Designing a nanobody against an RNA-binding protein

A phenylalanine stands out on this RNA-binding protein, its aromatic ring carried on a loop that also holds two histidines and a proline. The binder is a nanobody, with three variable loops called CDR1, CDR2 and CDR3.

Target sequence: MATLTLPLKSEYFEAIKQGEKREEFRLVTPYWRKRLEGRCYDSIELTCGYPKRDDLSRRLKRPWKGYRITTLTHPHFGDEPVQVYAINVEQ

Starting nanobody: QVQLQESGGGLVQAGGSLRLSCAASGNLSSILLVGWYRQAPGKERELVASISNRGSTNYADSVKGRFTISRDNAKNTVYLQMNSLKPEDTAVYYCAAVLPEDFSLSLNGRVYFPYWGQGTQVTVSS

Here is the predicted structure of the unmutated complex.
Amino acid sequence: MATLTLPLKSEYFEAIKQGEKREEFRLVTPYWRKRLEGRCYDSIELTCGYPKRDDLSRRLKRPWKGYRITTLTHPHFGDEPVQVYAINVEQ
Amino acid sequence: QVQLQESGGGLVQAGGSLRLSCAASGNLSSILLVGWYRQAPGKERELVASISNRGSTNYADSVKGRFTISRDNAKNTVYLQMNSLKPEDTAVYYCAAVLPEDFSLSLNGRVYFPYWGQGTQVTVSS
């Protein structure tokens, strides 16, 4: 059984837990391409920061529902669109 | 993993200038974004300026035209040139960074910065 683990800022972790945030974004990079494309996961584990192994209150495990590739713009990157993976984090 | 160290803070008269430096461990060109944040007493931390690995800059409205962010990849250093300083610029200034593999963006447009320096105090007197 393969699990993808994503550490998150507490605000994003909590928004996912409450159902307010349905996708988590990562840049399309060689690192994320290697972790996402062509891989078979059964589950995704979202963590609030980097908790100790036994801190279950800062971990949220959900079924793996895949991702999509899309583009977005952001002031930090000027006018140039950036390509991202939008990872489904819904329950 | 990246370590950040700020320098250049201090006491300055209103209308004066300071240049802050943020020295990064490792290769600055491998860092996706470097941002300067500030936090005044009793206030929330706010973004002041940022610069991307491609050189794109972004500024808070309150500092536009007065502050300039720049980078020197050979020295692994990001600078914040602060001109026309006002008492309301008084704060602890923090350097923060994002690596490409750690990039995360909420739908409300906030970028999470996982790496922070210790901060440097800037005090602007009347």

Residues are numbered sequentially along each chain, not by an antibody scheme. Every mutation is made in the best nanobody so far, called the parent. All structures and binding effects are computed, and only experiments could confirm them.

Problem: What follows from changing serine 104 to threonine and phenylalanine 113 to methionine, both in CDR3?

Solution: The pair is predicted to strengthen binding greatly, and this mutant becomes the parent. The starting nanobody has no reliable placement on the target. Now Thr104 rests against target Tyr12 and hydrogen-bonds to Glu24 and the Phe25 backbone. Threonine offers both a hydroxyl and a methyl group, which plausibly suits this mixed surface. Met113 makes no lasting contact but could help indirectly.

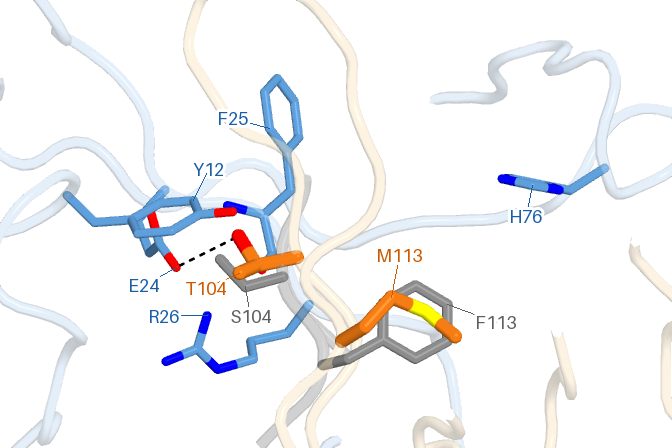
Serine 104 to threonine and phenylalanine 113 to methionine, with old side chains gray, new ones orange, and target residues including Tyr12, Glu24 and Phe25 blue. The close-ups each come from a single predicted structure, whose polar contacts are dashed; the discussion ignores those that don't recur across predictions.

Problem: How do leucine 32 to methionine in CDR1 and leucine 107 to phenylalanine in CDR3 fare?

Solution: They are predicted to weaken binding sharply, leaving no convincing complex. The parent's Leu32 touches target Leu27 and Phe77, while its Leu107 meets Ala15, Glu20 and Lys21. Both replacements are hydrophobic, so shape may be the issue at either site.

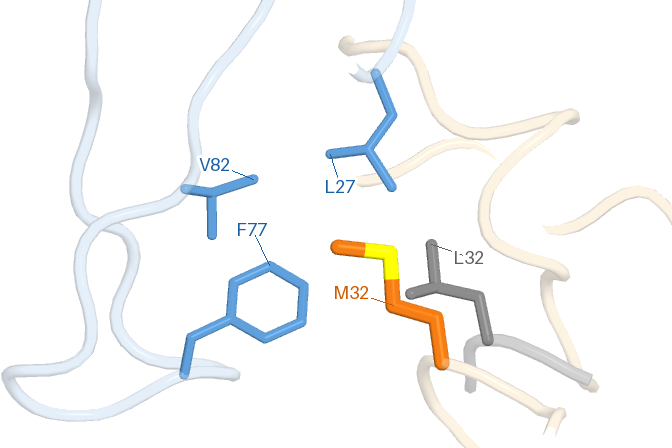
Leucine 32 to methionine, with target Leu27, Phe77 and Val82.

Problem: What about serine 52 to alanine in CDR2, with glutamate 101 to arginine and leucine 105 to valine in CDR3?

Solution: Predicted binding strengthens, and all three are carried forward. Ala52 still touches target Phe77, and Arg101 keeps the contact with Tyr31 and a backbone hydrogen bond to Trp32. Val105 retains its backbone bond to target Lys21 and adds contacts with Phe25 and Leu72. This mutant alone cannot show which mutation helps.

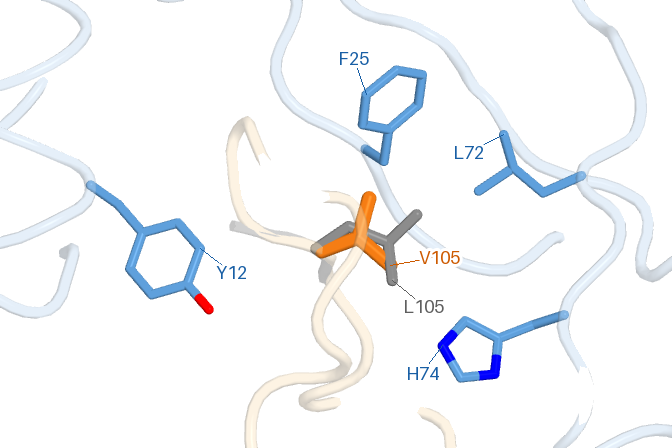
Leucine 105 to valine, with target Phe25 and Leu72.

Problem: Suppose we change serine 56 and asparagine 58 in CDR2, and threonine 104 in CDR3, all to arginine. What happens?

Solution: Binding is predicted to weaken greatly. The mutant no longer docks reliably, whereas the parent's Ser56 meets target Phe77 and its Asn58 meets Pro75. Long, charged side chains may fit poorly there or in the hydrogen-bonded niche of Thr104.

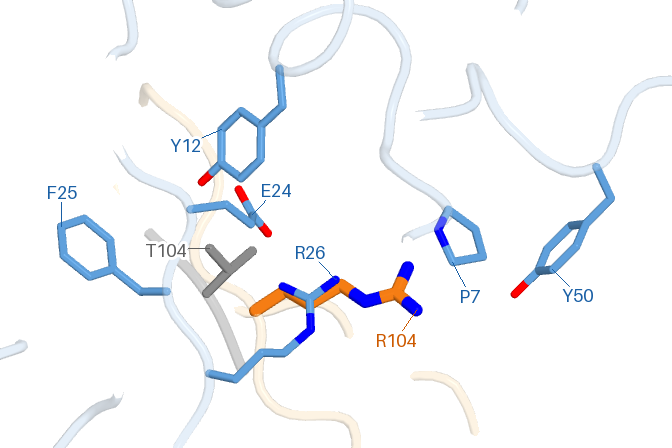
Threonine 104 to arginine, with target Tyr12, Glu24, Phe25 and Arg26.

Problem: Within CDR3, what do valine 105 to isoleucine and arginine 110 to serine do?

Solution: Together they are predicted to weaken binding markedly. Ile105 keeps target Leu72 but loses Phe25 and the backbone bond to Lys21. Ser110, short and neutral, gives up the salt bridge to target Glu11 and only grazes His74. Either mutation could contribute.

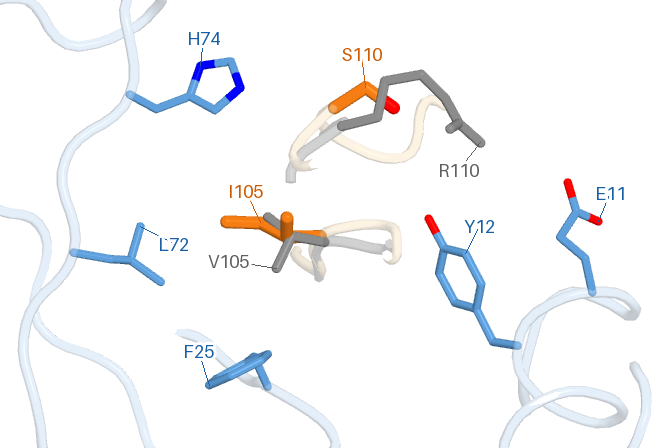
Valine 105 to isoleucine and arginine 110 to serine, with target Glu11, Phe25, Leu72 and His74.

Problem: How does CDR3 respond to threonine 104 to valine, valine 111 to threonine and tyrosine 112 to phenylalanine?

Solution: Much weaker binding is predicted, with no dependable pose. In the parent, Val111 lies against target His74 and His76, and Tyr112 against Lys9 and Tyr12. Each mutation adds or removes a hydroxyl. Losing the one on Thr104, a hydrogen-bonding residue, is a plausible but unproven cause.

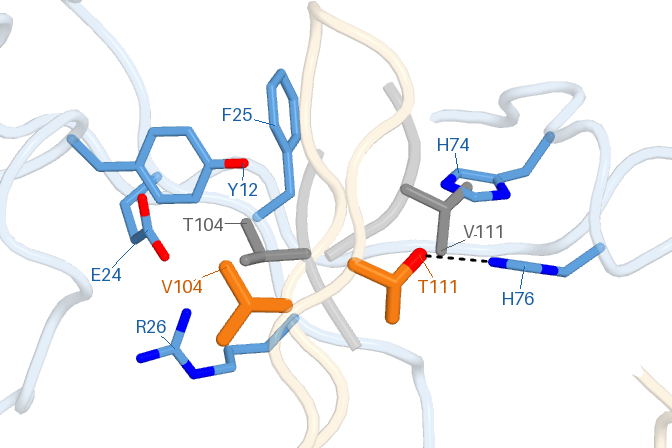
Threonine 104 to valine and valine 111 to threonine, with target Glu24, Phe25, His74 and His76.

Problem: What does reverting arginine 101 to glutamate do by itself?

Solution: It is predicted to weaken binding. Either residue touches target Tyr31 and makes the backbone bond to Trp32, so these contacts do not explain the preference for arginine.

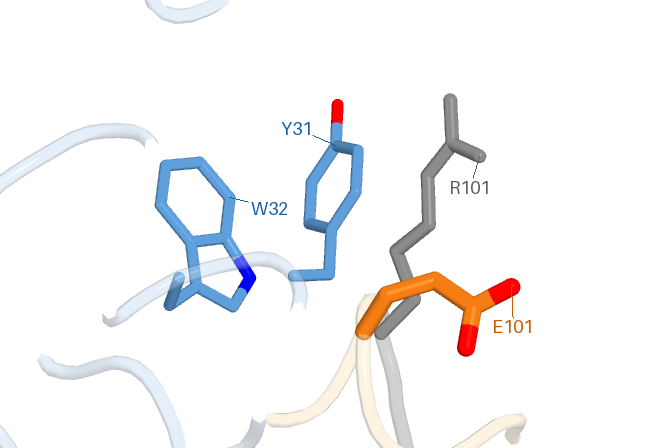
Arginine 101 to glutamate, with target Tyr31 and Trp32.

Problem: What is the effect of phenylalanine 103 to isoleucine in CDR3?

Solution: This single mutation is predicted to weaken binding severely, and the bound position becomes uncertain. The parent's Phe103 contacts target Leu27, Leu72 and Phe77. A smaller, branched side chain probably cannot cover this hydrophobic patch as the flat ring does.

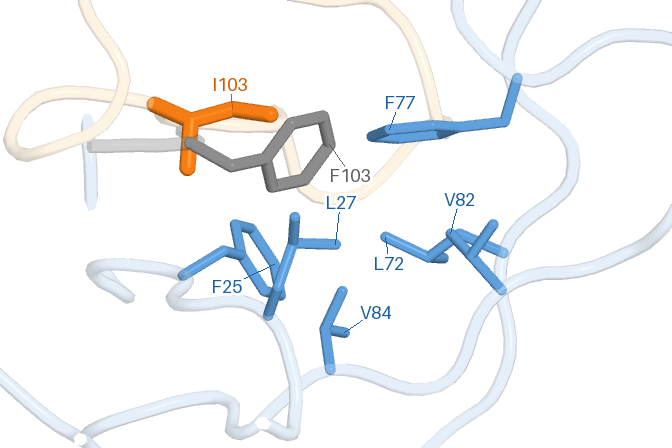
Phenylalanine 103 to isoleucine, with target Leu27, Leu72 and Phe77.

Problem: What results from leucine 32 to tryptophan in CDR1, plus serine 106 to glycine and tyrosine 112 to leucine in CDR3?

Solution: Predicted binding weakens greatly. Trp32 adds target Val82 to its neighbours, Gly106 trades packing against target Tyr12 for a backbone bond, and Leu112 keeps the same partners. In CDR2, Ser50 shifts its hydrogen bond to the backbone of target His76, and Ala52 loses Phe77. The rearrangement may cost more than the new contacts repay.

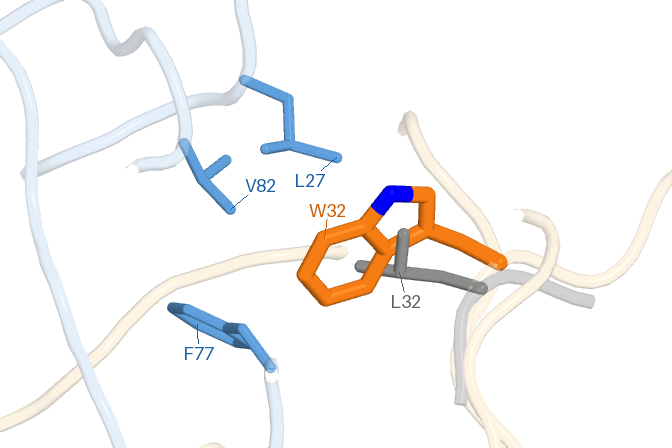
Leucine 32 to tryptophan, with target Leu27, Phe77 and Val82.

Problem: How do serine 56 to tyrosine, leucine 107 to proline and valine 111 to isoleucine compare with the parent?

Solution: The trio is predicted to weaken binding substantially. The larger Tyr56 and Ile111 touch more of the target's Phe77 loop. However, Pro107 leaves target Glu20 and Lys21 for Glu11 and Tyr12, and the binder's Arg110 loses its salt bridge. Proline's constrained backbone may reshape CDR3.

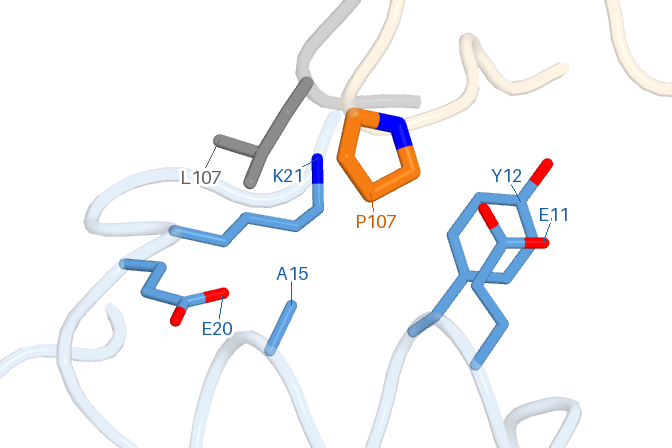
Leucine 107 to proline, with target Glu11, Ala15, Glu20 and Lys21.

Problem: And asparagine 58 to lysine, valine 105 to isoleucine and tyrosine 112 to phenylalanine?

Solution: Predicted binding is essentially unchanged, so the parent stays. Lys58 reaches target His76 as well as Pro75. Ile105 keeps the bond to target Lys21 but loses its packing. Phe112 still meets target Lys9 and Tyr12, suggesting that the hydroxyl at position 112 is dispensable.

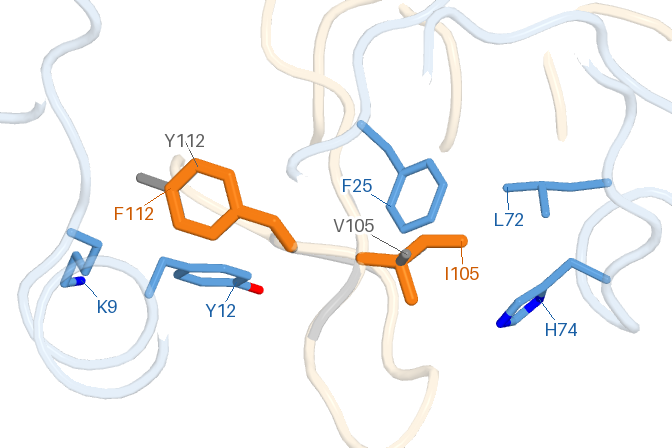
Valine 105 to isoleucine and tyrosine 112 to phenylalanine, with target Lys9, Tyr12 and Phe25.

Problem: What comes of serine 56 to threonine with serine 106 to aspartate?

Solution: Binding is predicted to hold about steady, and neither mutation is kept. Thr56 still touches target Phe77, and Asp106 still touches Tyr12. The new negative charge sits near target Glu11, whose salt bridge with binder Arg110 disappears, so that bridge appears nonessential.

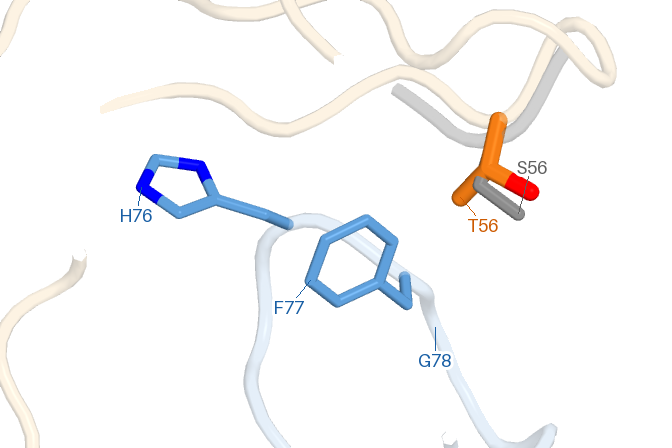
Serine 56 to threonine, with target His76, Phe77 and Gly78.

Problem: What happens with serine 50 to lysine in CDR2 and phenylalanine 103 to tryptophan in CDR3?

Solution: They are predicted to weaken binding sharply. Lys50 keeps its hydrogen bond to target His76, and Trp103 gains one while exchanging Leu72 for His74. Meanwhile, binder Leu47 loses His76, and Ala52 and Ser56 lose Phe77. The added bulk may push this target loop away.

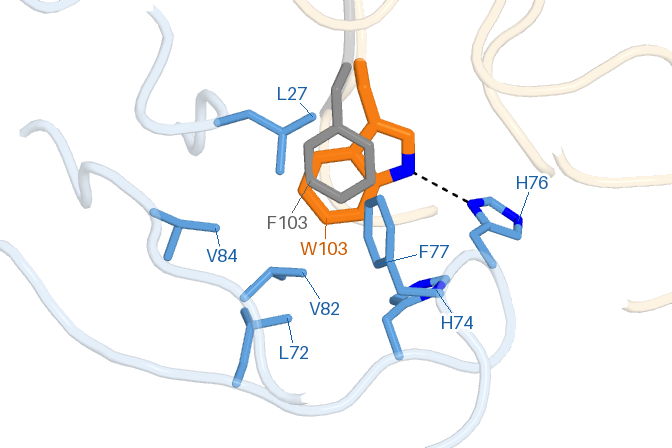
Phenylalanine 103 to tryptophan, with target Leu27, His74, His76 and Phe77.

Problem: What does reverting valine 105 to leucine do by itself?

Solution: It is predicted to strengthen binding, giving a new parent. Leu105 keeps target Lys21 and Phe25 but loses Leu72, while binder Ser56 gains a hydrogen bond to the target's Gly78 backbone. A subtle repositioning may be responsible. The earlier gain that included Val105 therefore probably came from its companion mutations.

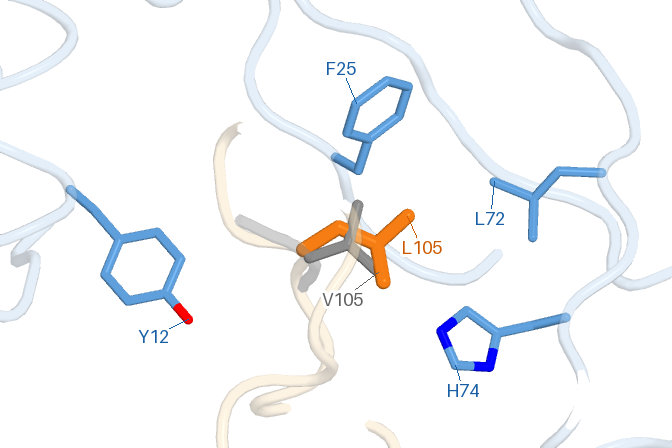
Valine 105 to leucine, with target Phe25 and Leu72.

Problem: How does this parent respond to asparagine 58 to tyrosine and arginine 101 to glutamate?

Solution: Far weaker binding is predicted. Tyr58 stays on target Pro75, and Glu101 keeps Tyr31 and Trp32. Binder Ser56 loses its bond to Gly78, but the contacts otherwise offer little explanation.

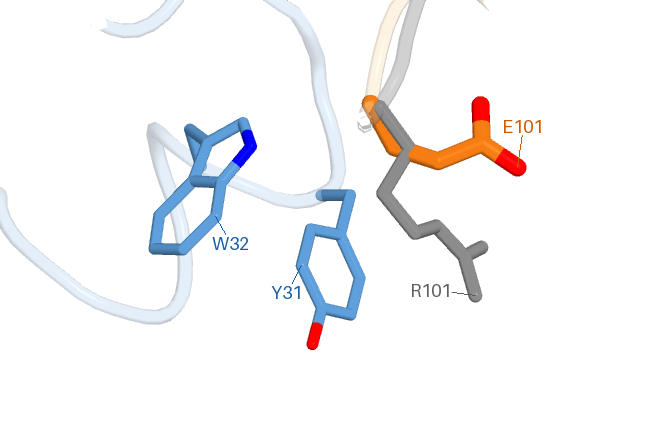
Arginine 101 to glutamate, shown beside target Tyr31 and Trp32.

Problem: What if the same parent receives only arginine 101 to glutamate?

Solution: This is predicted to weaken binding greatly, so the preceding loss need not involve Tyr58. Contacts with target Tyr31 and Trp32 again persist. The charge reversal may act at longer range, although the contacts cannot establish that.

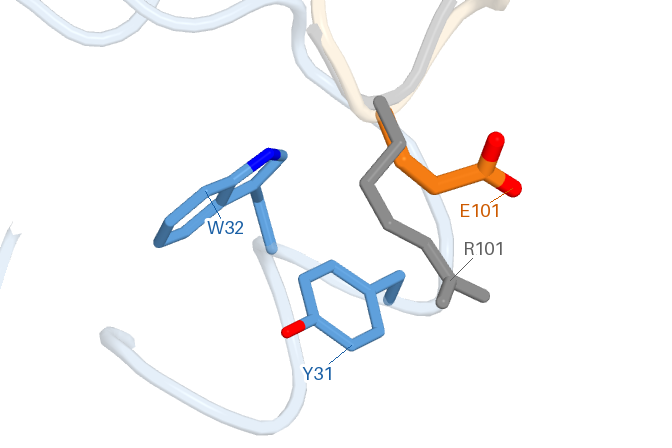
Arginine 101 to glutamate, near target Tyr31 and Trp32.

The best design overall is the mutant that restores Leu105. It differs from the start by serine 52 to alanine, glutamate 101 to arginine, serine 104 to threonine and phenylalanine 113 to methionine. Its interface is confidently modelled, and its predicted binding is far stronger than the start's.

Final nanobody: QVQLQESGGGLVQAGGSLRLSCAASGNLSSILLVGWYRQAPGKERELVASIANRGSTNYADSVKGRFTISRDNAKNTVYLQMNSLKPEDTAVYYCAAVLPRDFTLSLNGRVYMPYWGQGTQVTVSS

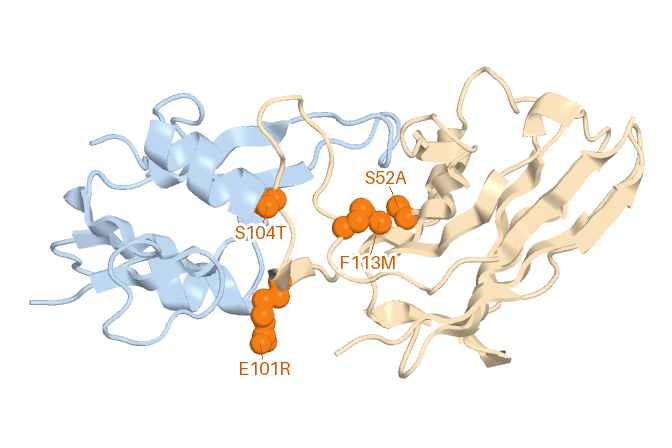
The whole final complex, with the target pale blue, the binder pale orange and side chains that differ from the start as orange spheres.

The predictions favor a CDR3 with Arg101 against target Tyr31, the ring of Phe103 against Leu27 and Phe77, and Leu105 beside Phe25. Single mutations support each of these choices. Combined mutations suggest keeping the small, hydroxyl-bearing Thr104 for target Glu24, leucines at binder positions 32 and 107, and an aromatic ring at 112. In CDR2, small residues at 50, 52 and 56 appear to suit the target's His76 and Phe77.

The predictions argue against glutamate at 101 and isoleucine at 103 and, less certainly, against proline at 107 or much extra bulk around the target's Phe77 loop. They favor side chains that preserve the fit of their neighbours over those that merely add contacts.